Stepwise redesign of an antibody Fv against a rhodanese domain-containing protein

The target was a rhodanese domain-containing protein from Actinomycetota.

Target sequence: MALGINNSPSIEPEQLEKLIQDGFKLIDVREQDEWNAGHHKSAEHIPMGMITDNMNKFKDSEKYIFVCRSGARSGRVTNFIASQDIESYNLSGGMKELQNFTEKIFNSEGNPGQII

Starting Fv, with its heavy (H:) and light (L:) chains each numbered sequentially: VH: EVQLVQSGAEVKKPGSSVKVSCKASGYTFDIYPYHWVRQAPGQGLEWIGYILEYLGVTKYAQKFQGRVTLTSDKSTSTAYMELSSLRSEDTAVYYCARGLGRNQAIAVWGQGTTVTVSS VL: DIQMTQSPSSLSASVGDRVTITCRASEHIENWLSWYQQKPGKVPKLLIYNANSLQEGVPSRFSGSGSGTDFTLTISSLQPEDVATYYCQHRYRSPLTFGQGTRLEIK

Co-folded model of the target and the binder:
């Protein structure tokens, strides 16, 4: 049934903090307004439309976790980056689920954020 | 094995538009960027832009912004380049191209489509 | 935009000669540089990617070096079939500009 798109490799939200401590890089691929409203403190922001222009940031020696709102956009990014033999994982459930497992969600002013 | 097969040569008048197709075979079409590059007679290679259907990303060189539109149709594994307001300076061979596997450098080229713009 | 400037614009060399072609970027592009060969009447062919990595199927007489802004393509022993125009291209960020080309002839 699937037309060439496999399920992306994924991790669950409750694994995130340990994986960050283990050196995994968290990349938020949502749009600027979503990021500004609330994002994980440890995340770097690269909107999905900017991924290909930022390929030089992705190193073979690093491990990446991609996140979006619900997991759909970041699942596609994960598959794309993984196709380049770069170790990457999709955060299952996105920021919507992640917000239930962490207190590290802040807006761009540094105050408690909201996932939109 | 990846192959890119382009549509045939076009002769156009100034002010008109041309749409060139590039059909891909051998791989999942929509997960790779498809680049467009042109070469005017006796001149070098000029990058026009790329489309990455899988992520919904399209990029254009500034020189072509506003005149070029890149699209694709994943159901037919075909990428398209449309160039409008044609001028004699747009006479060139137009290539589609993409990378392979691990490296992201362009490695697979279509055969080229000659577009001639003359009065 | 990042501009790529090649030197020389053209050259002639004898079979067996060591040939070097240079490419200079207007900005630091790390190692995100590729070299292409285009023989007369043919489509371009990738020779070198990531500045110094040889593409599969390319003869070992071709090599690349450099990083940052200055890059070199070397043909260690020129062969008759190497008559072509050579282009560098960066892929550091859009637009992915090419150098103007270097035409190589035998003689």
């Amino acid at each position: 049934m699937a037309l060439g798109i496999n399920n992306s490799p994924s991790i669950e939200p409750e694994q995130l903090e340990k994986l960050i401590q283990d050196g995994f890089k968290l990349i938020d691929v949502r749009e600027q307004d979503e990021w500004n409203a609330g994002h994980h403190k440890s995340a770097e922001h690269i909107p999905m439309g900017m991924i290909t222009d930022n390929m030089n940031k992705f190193k073979d020696s690093e491990k990446y976790i991609f996140v979006c709102r619900s997991g759909a956009r970041s699942g596609r990014v994960t598959n794309f980056i993984a196709s380049q033999d770069i170790e990457s994982y999709n955060l299952s459930g996105g920021m919507k689920e992640l917000q239930n497992f962490t207190e590290k969600i802040f807006n761009s002013e540094g105050n408690p954020g909201q996932i939109i | 094995e990846v192959q890119l097969v382009q549509s045939g040569a076009e002769v156009k008048k100034p002010g008109s538009s041309v749409k060139v197709s590039c059909k891909a075979s051998g791989y999942t079409f929509d997960i790779y960027p498809y680049h467009w590059v042109r070469q005017a007679p006796g001149q070098g290679l000029e990058w026009i832009g790329y489309i990455l259907e899988y992520l919904g990303v399209t990029k254009y060189a500034q020189k072509f912004q506003g005149r070029v539109t890149l699209t694709s149709d994943k159901s037919t594994s075909t990428a398209y380049m449309e160039l409008s307001s044609l001028r004699s300076e747009d006479t060139a061979v137009y290539y589609c191209a993409r990378g392979l596997g691990r490296n992201q450098a362009i490695a697979v080229w279509g055969q080229g489509t000659t577009v001639t713009v003359s009065s | 935009d990042i501009q790529m400037t090649q030197s020389p614009s053209s050259l002639s060399a004898s079979v067996g000669d060591r040939v070097t072609i240079t490419c200079r970027a207007s900005e630091h592009i790390e190692n995100w540089l590729s070299w292409y060969q285009q023989k007369p009447g043919k489509v371009p062919k990738l020779l070198i990617y990531n500045a110094n990595s040889l593409q599969e199927g390319v003869p070992s007489r071709f090599s690349g070096s450099g990083s940052g802004t200055d890059f070199t393509l070397t043909i260690s022993s020129l062969q008759p079939e190497d008559v072509a125009t050579y282009y560098c291209q960066h892929r550091y960020r859009s637009p992915l500009t090419f150098g103007q080309g270097t035409r190589l002839e035998i003689k």

All structures and binding outcomes described here were predicted by computation rather than measured.

In round 1, H:Leu55Ile in CDR-H2 and H:Asn103Gly in CDR-H3 left the ranking about where it was. Leucine had rested against the target's helical residues Met48, Ile51, Arg76, Val77 and Phe80, and isoleucine, equally large and nonpolar, covered the same patch. H:Asn103 had no stable partner, whereas the glycine backbone formed a hydrogen bond to target Gln84. Elsewhere, H:Tyr50 lost its hydrogen bond to target Asp53, so gain and loss may have cancelled. The starting design remained the parent sequence, the one on which further replacements were made.

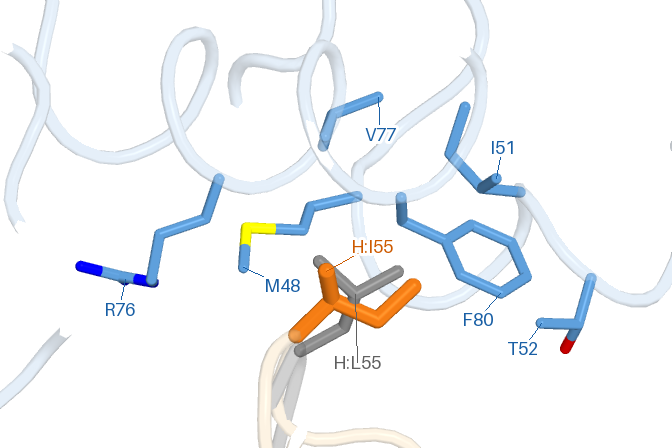
H:Leu55Ile, with the old side chain in gray, the new one in orange, and target Met48, Ile51, Thr52, Arg76, Val77 and Phe80 in blue. These views use one predicted model apiece and draw its polar contacts as dashes; the description keeps to bonds found in a majority of the models.

Round 2 tested H:Tyr54Lys in CDR-H2, and the variant ranked lower. The tyrosine had lain against target Arg76 and Asn79 and hydrogen-bonded to the latter. With lysine, the complex could not be modelled reliably, so its contacts were unknown. A plausible explanation was that the replacement removed a broad packing surface while bringing a positive charge close to the target's arginine. The tyrosine was kept.

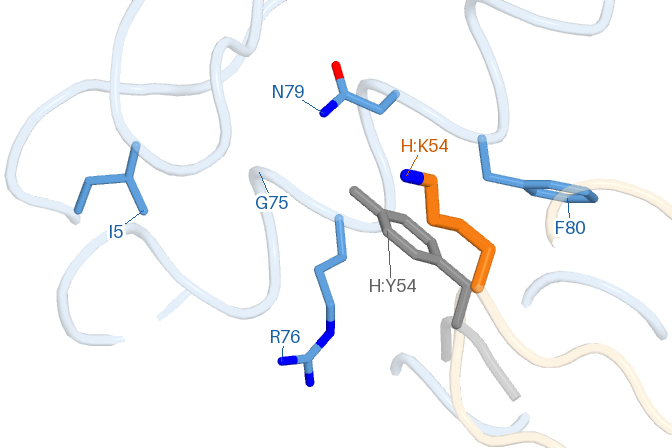
H:Tyr54Lys beside target Arg76, Asn79 and Phe80.

Round 3 combined H:Tyr50Leu and H:Leu52Tyr, both in CDR-H2, and ranked far lower. In the parent sequence, H:Tyr50 touched target Thr52 and hydrogen-bonded to both Thr52 and Asp53, while H:Leu52 leaned on target Phe80. No dependable binding arrangement emerged for the variant. A leucine side chain could not supply the tyrosine's hydrogen bonds, and a tyrosine at H:52 may have crowded the target's aromatic ring. Either could have been responsible, and both replacements were dropped.

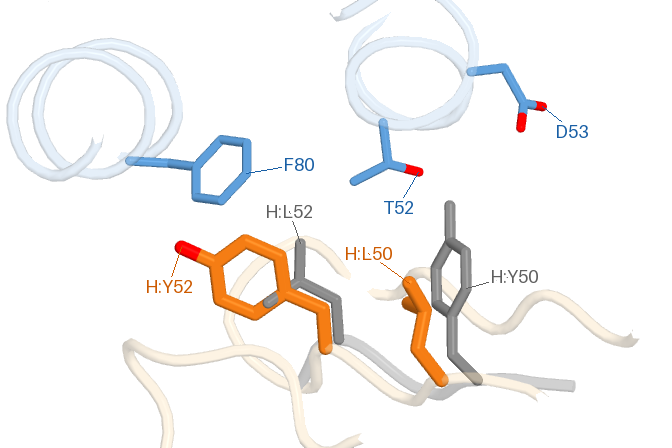
H:Tyr50Leu and H:Leu52Tyr with target Thr52, Asp53 and Phe80.

The CDR-L3 replacements L:Tyr92Ile and L:Ser94Tyr, made in round 4, ranked far below the parent sequence. L:Tyr92 had packed against target Asn56, and the small hydroxyl-bearing L:Ser94 had hydrogen-bonded to target Asp53. The variant's placement on the target was uncertain. Tyrosine at L:94 would have held its hydroxyl much farther from the backbone, and branched isoleucine at L:92 may have fitted poorly against the asparagine, but these effects could not be separated. Neither replacement was retained.

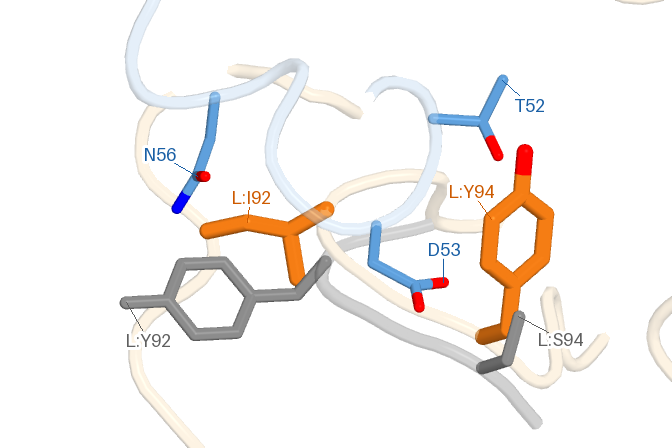
L:Tyr92Ile and L:Ser94Tyr near target Thr52, Asp53 and Asn56.

Round 5 introduced H:Ile31Leu in CDR-H1 and H:Gln104Leu in CDR-H3, and the design ranked higher. H:Ile31 had only grazed target Phe80, but leucine, which branches farther from the backbone, settled against the ring. H:Gln104 had contacted target Met55 and Gln84, and its successor kept only the Gln84 contact. Nearby, H:Arg102 moved its salt bridge from target Asp60 to the loop residue Asp85. The backbone of L:Tyr92 also gained a hydrogen bond to target Asn56, while H:Tyr50 lost its bond to target Asp53. Better burial of the phenylalanine may have helped, although neither replacement was tested alone. Both entered the parent sequence.

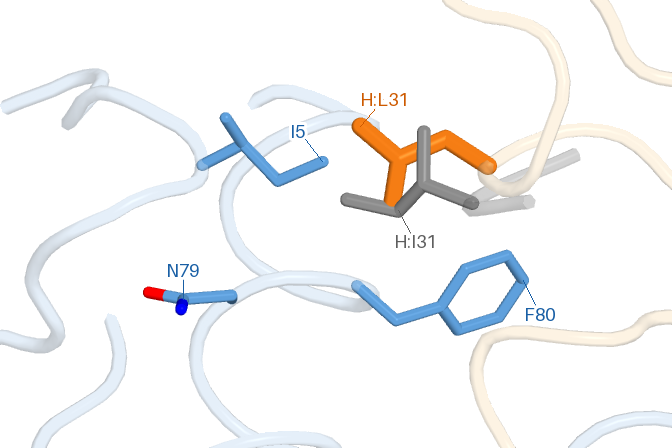
H:Ile31Leu with target Ile5, Asn79 and Phe80.

In round 6, H:Leu55Tyr in CDR-H2 together with L:Arg93Tyr in CDR-L3 gave a much lower ranking. H:Leu55 had been nestled among target Ile51, Arg76, Val77 and Phe80, whereas L:Arg93 made only glancing contact with target Asp53. The prediction offered no trustworthy view of either tyrosine. The space between the target helices may have been too tight for a large ring with a polar tip, though removing a positive charge near the aspartate could also have mattered. The pair was discarded.

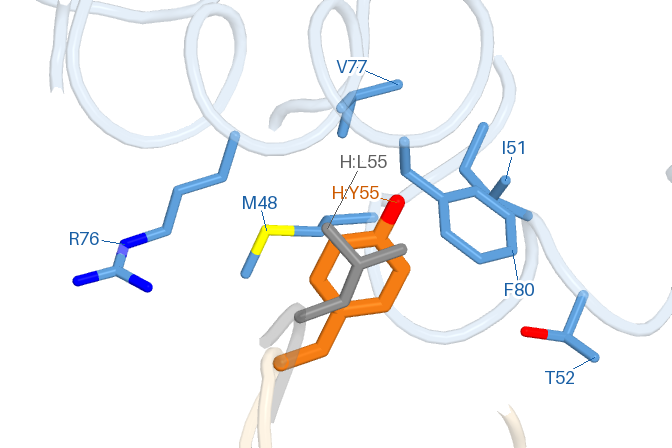
H:Leu55Tyr among target Met48, Ile51, Thr52, Arg76, Val77 and Phe80.

Round 7 made the single replacement L:Tyr92His, which ranked far lower. Tyrosine had both packed against target Asn56 and hydrogen-bonded to it through the backbone. Histidine merely brushed target Asp53 and Asn56. Because nothing else was changed, this result showed that the CDR-L3 position mattered in its own right, probably because the smaller, more polar ring could not maintain the packing. The parent sequence kept its tyrosine.

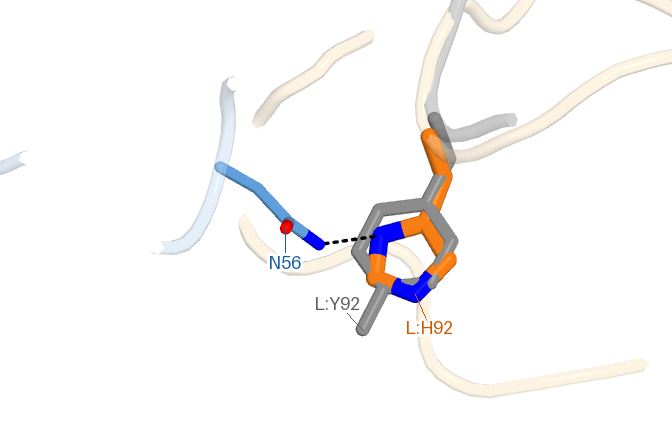
L:Tyr92His next to target Asn56.

With H:Val57Ile in CDR-H2, round 8 produced a higher-ranking design. Valine had sat against target Gly49, and isoleucine preserved that contact while also reaching target Thr52. Glycine leaves a shallow, open spot on a helix, and the extra methylene group apparently let the side chain span from there to the next turn. This replacement was carried forward.

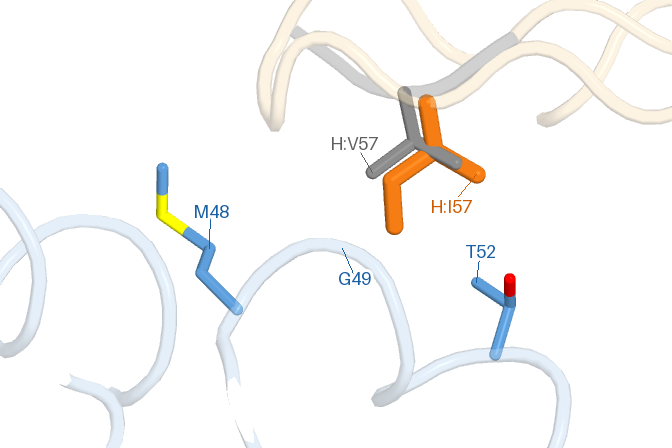
H:Val57Ile with target Met48, Gly49 and Thr52.

Round 9 paired H:Tyr54Ile with H:Gly56Asp in CDR-H2, and the result ranked higher. The tyrosine's contacts with target Asn79 disappeared, but isoleucine packed against target Arg76 and Phe80 and made a backbone hydrogen bond to the arginine. Where glycine had had no lasting contact, aspartate formed a salt bridge with that same arginine. H:Tyr50 meanwhile lost its packing against target Thr52. Offering the arginine both a nonpolar surface and an opposite charge was a likely source of the gain, consistent with the lysine result of round 2, but the credit belonged to the pair. Together they defined the new parent sequence.

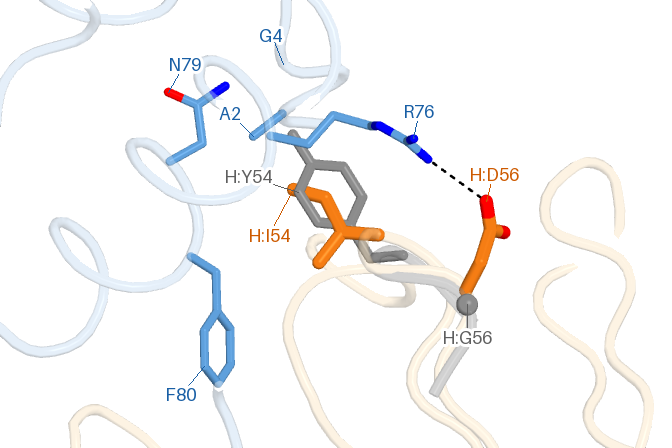
H:Tyr54Ile and H:Gly56Asp beside target Arg76, Asn79 and Phe80.

In round 10, H:Pro33Leu in CDR-H1 and H:Gly101Lys in CDR-H3 ranked about level with the parent sequence. Neither original residue had engaged the target consistently. The leucine now touched target Phe80, and the lysine lay against target Ser83 with its backbone hydrogen-bonded to Gln84. In addition, H:Leu31 reached target Ser83, H:Tyr50 regained its packing on target Thr52, and H:Arg102 formed a salt bridge with target Asp60. The added contacts brought no evident gain in predicted binding, and the pair was not adopted.

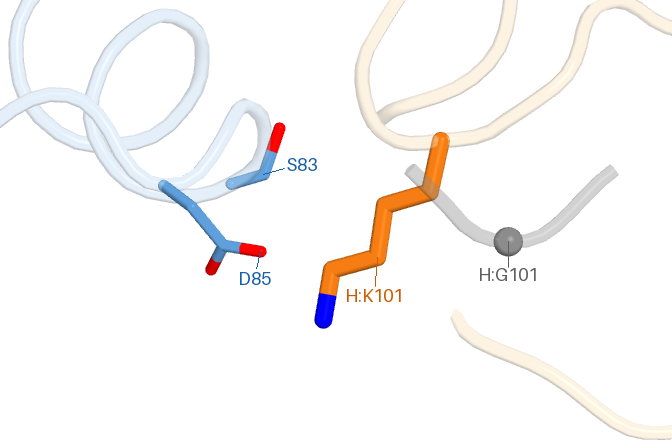
H:Gly101Lys near target Ser83 and Asp85.

The ranking was essentially unchanged by H:Ile106Leu in round 11. Neither isomer made steady contact with the target from this CDR-H3 position, which probably explained the tolerance. H:Arg102 picked up some packing against target Gln84, to no apparent benefit. The parent sequence stayed as it was.

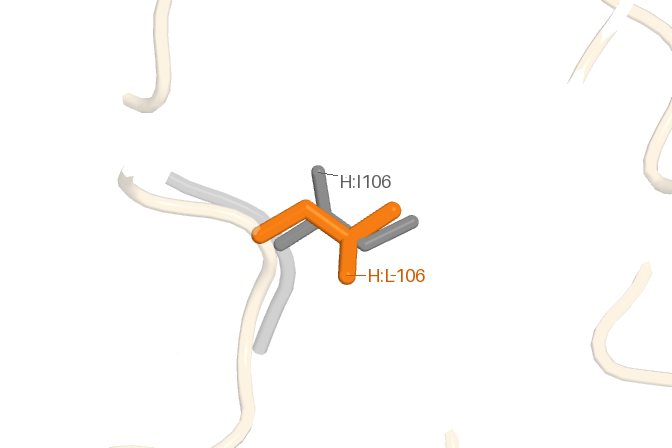
H:Ile106Leu, with no target residue close enough to be drawn.

Round 12 brought together H:Asp30Glu in CDR-H1 and L:Arg91Leu in CDR-L3, and the variant ranked lower. The longer glutamate reached target Ile5, where aspartate had had no regular partner, while L:91 lacked a stable target contact both before and after. In CDR-H3, the backbone of H:Gly101 gained a hydrogen bond to target Gln84, but H:Leu104 lost its packing there. An indirect shift of that loop was possible, although the contacts did not reveal which replacement was responsible. Both were set aside.

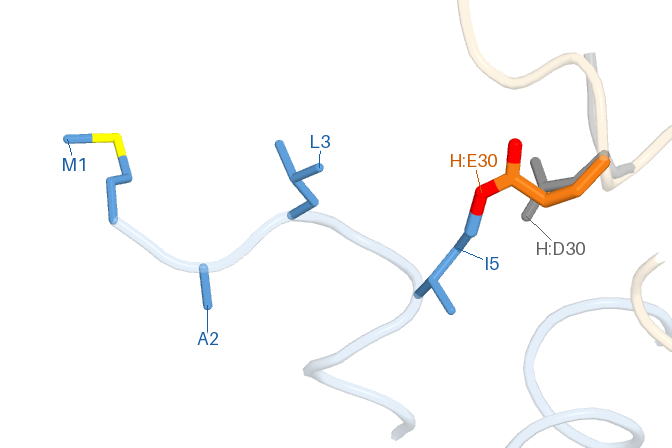
H:Asp30Glu with target Met1, Ala2, Leu3 and Ile5.

H:Leu52Ile and H:Ile57Pro, the CDR-H2 replacements of round 13, sent the ranking far lower. H:Leu52 had packed against target Phe80, and H:Ile57 against target Gly49 and Thr52. The variant could not be positioned with confidence. Proline restricts the backbone and lacks an amide hydrogen, so it may have distorted a loop that carried much of the interface. Moving the branch point at H:52 could have added to the difficulty. Neither change was kept.

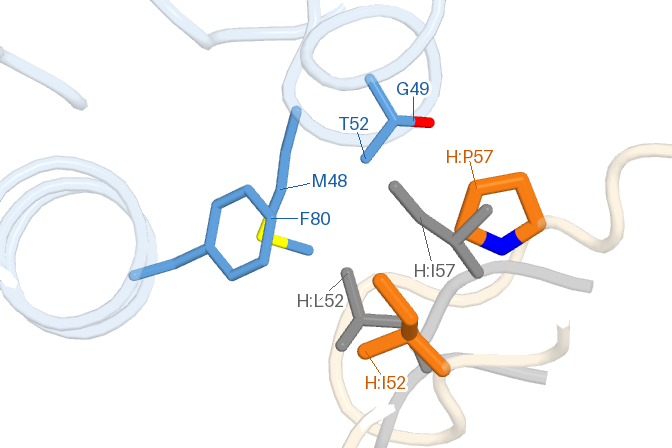
H:Leu52Ile and H:Ile57Pro with target Met48, Gly49, Thr52 and Phe80.

Round 14 tested H:Arg102Gln in CDR-H3 with L:Tyr92Met in CDR-L3, and the design ranked about the same. Glutamine still rested against target Asp85 but, being neutral, gave up the salt bridge. Methionine took over the tyrosine's packing against target Asn56. Set beside round 7, this suggested that L:92 needed to maintain that packing but did not need to be aromatic. The salt bridge also seemed dispensable, at least in this combination. The parent sequence was retained.

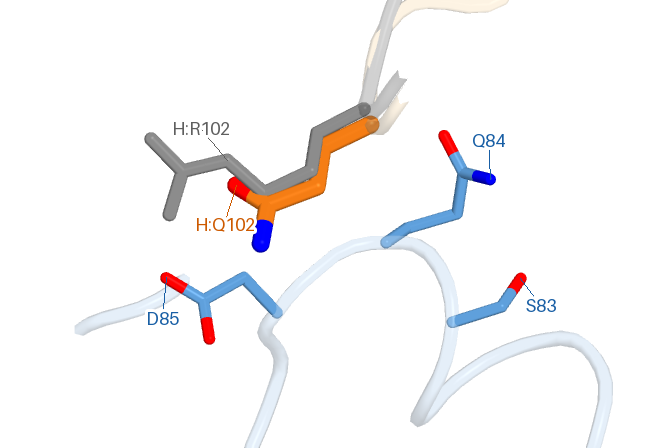
H:Arg102Gln beside target Ser83, Gln84 and Asp85.

In round 15, H:Gly101Lys was made on its own and ranked lower. Unlike the glycine, the lysine formed a backbone hydrogen bond to target Gln84, and H:Asn103 gained one as well. However, H:Leu104 no longer packed against that glutamine, and the new bonds apparently did not compensate. The level result of round 10 therefore suggested that H:Pro33Leu had offset a cost of the lysine. Glycine stayed in place.

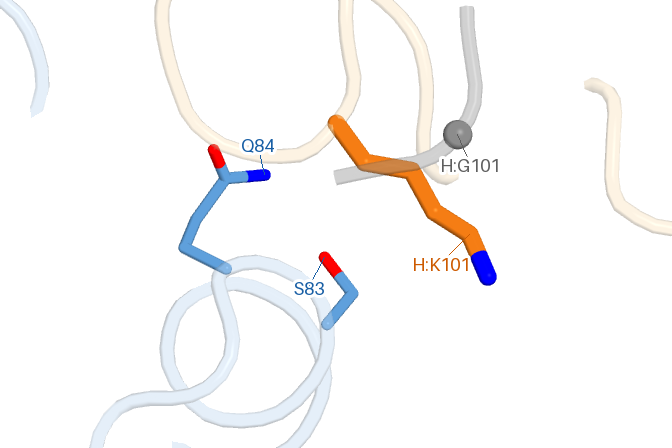
H:Gly101Lys with target Ser83 and Gln84, the old binder laid onto the new pose.

Round 16 combined H:Thr28Asn in CDR-H1 with H:Arg102Thr in CDR-H3 and ranked below the parent sequence. Neither residue at H:28 held a target contact. At H:102, the short threonine hydrogen-bonded to target Ser83 and gave up both the packing and the salt bridge with target Asp85, whereas the longer glutamine of round 14 had kept the packing. H:Leu104 again came away from target Gln84. These shifts pointed toward the threonine without isolating it, and both replacements were rejected.

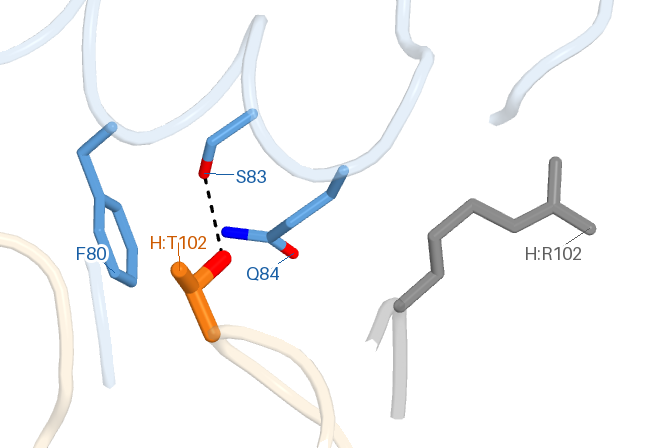
H:Arg102Thr with target Phe80, Ser83 and Gln84, the old binder laid onto the new pose.

In round 17, the CDR-H2 pair H:Leu52Trp and H:Ile57Arg ranked far lower. The original aliphatic side chains had covered target Phe80 and the target's Gly49 and Thr52, respectively, and no reliable complex was predicted without them. Tryptophan may have been too bulky beside the phenylalanine, and a long, charged arginine may have been ill suited to close packing on the helix. The parent sequence was left unchanged.

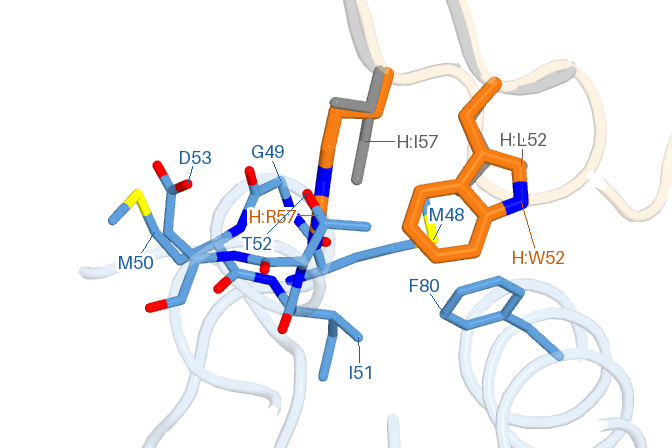
H:Leu52Trp and H:Ile57Arg with target Met48 through Asp53 and Phe80, the variant laid onto the earlier design's pose.

The best design overall was the one obtained in round 9, carrying H:Ile31Leu, H:Tyr54Ile, H:Gly56Asp, H:Val57Ile and H:Gln104Leu with an unaltered light chain. It ranked far higher than the starting design, and its interface was predicted with confidence.

Final sequence: VH: EVQLVQSGAEVKKPGSSVKVSCKASGYTFDLYPYHWVRQAPGQGLEWIGYILEILDITKYAQKFQGRVTLTSDKSTSTAYMELSSLRSEDTAVYYCARGLGRNLAIAVWGQGTTVTVSS VL: DIQMTQSPSSLSASVGDRVTITCRASEHIENWLSWYQQKPGKVPKLLIYNANSLQEGVPSRFSGSGSGTDFTLTISSLQPEDVATYYCQHRYRSPLTFGQGTRLEIK

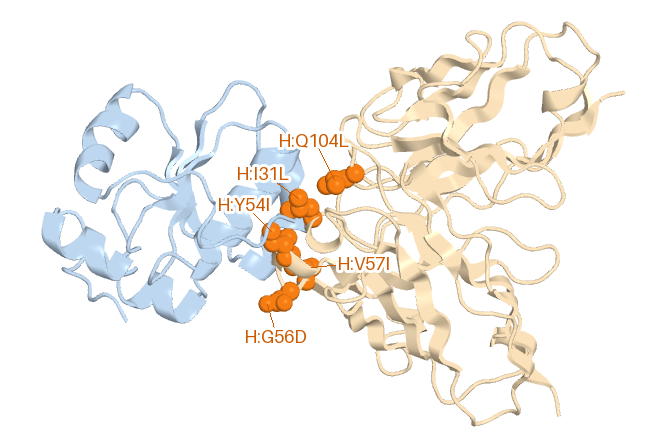
The whole final complex, with the target in pale blue, the binder in pale orange and the side chains that differ from the start as orange spheres.

Taken together, the predictions favored a binder whose CDR-H2 covered the target helices with medium-sized aliphatic side chains. H:Leu52 and H:Ile54 met target Phe80, H:Leu55 filled the patch around target Met48, Ile51 and Val77, and H:Ile57 lay over target Gly49 and Thr52. Polar partners bordered this core, with H:Asp56 opposite target Arg76, H:Tyr50 hydrogen-bonded to target Thr52, and H:Lys59 engaging target Asp53 and the Gly49 backbone. Leucines at H:31 and H:104 were favored as a pair. Toward the edges, the preferred design had a long side chain at H:102 reaching target Asp85, L:Trp32 and L:Tyr92 packed against target Asn56, and the small L:Ser94 hydrogen-bonded to target Asp53.

The predictions disfavored lysine at H:54, histidine at L:92 and, on its own, lysine at H:101. They also disfavored variants with large aromatics at H:52, H:55 or L:94, or with proline or arginine at H:57, although that evidence came only from paired replacements. Every variant seen to lose the packing of H:Leu104 against target Gln84 ranked lower despite gaining a hydrogen bond nearby, so the predictions favored preserving a close fit over simply adding contacts.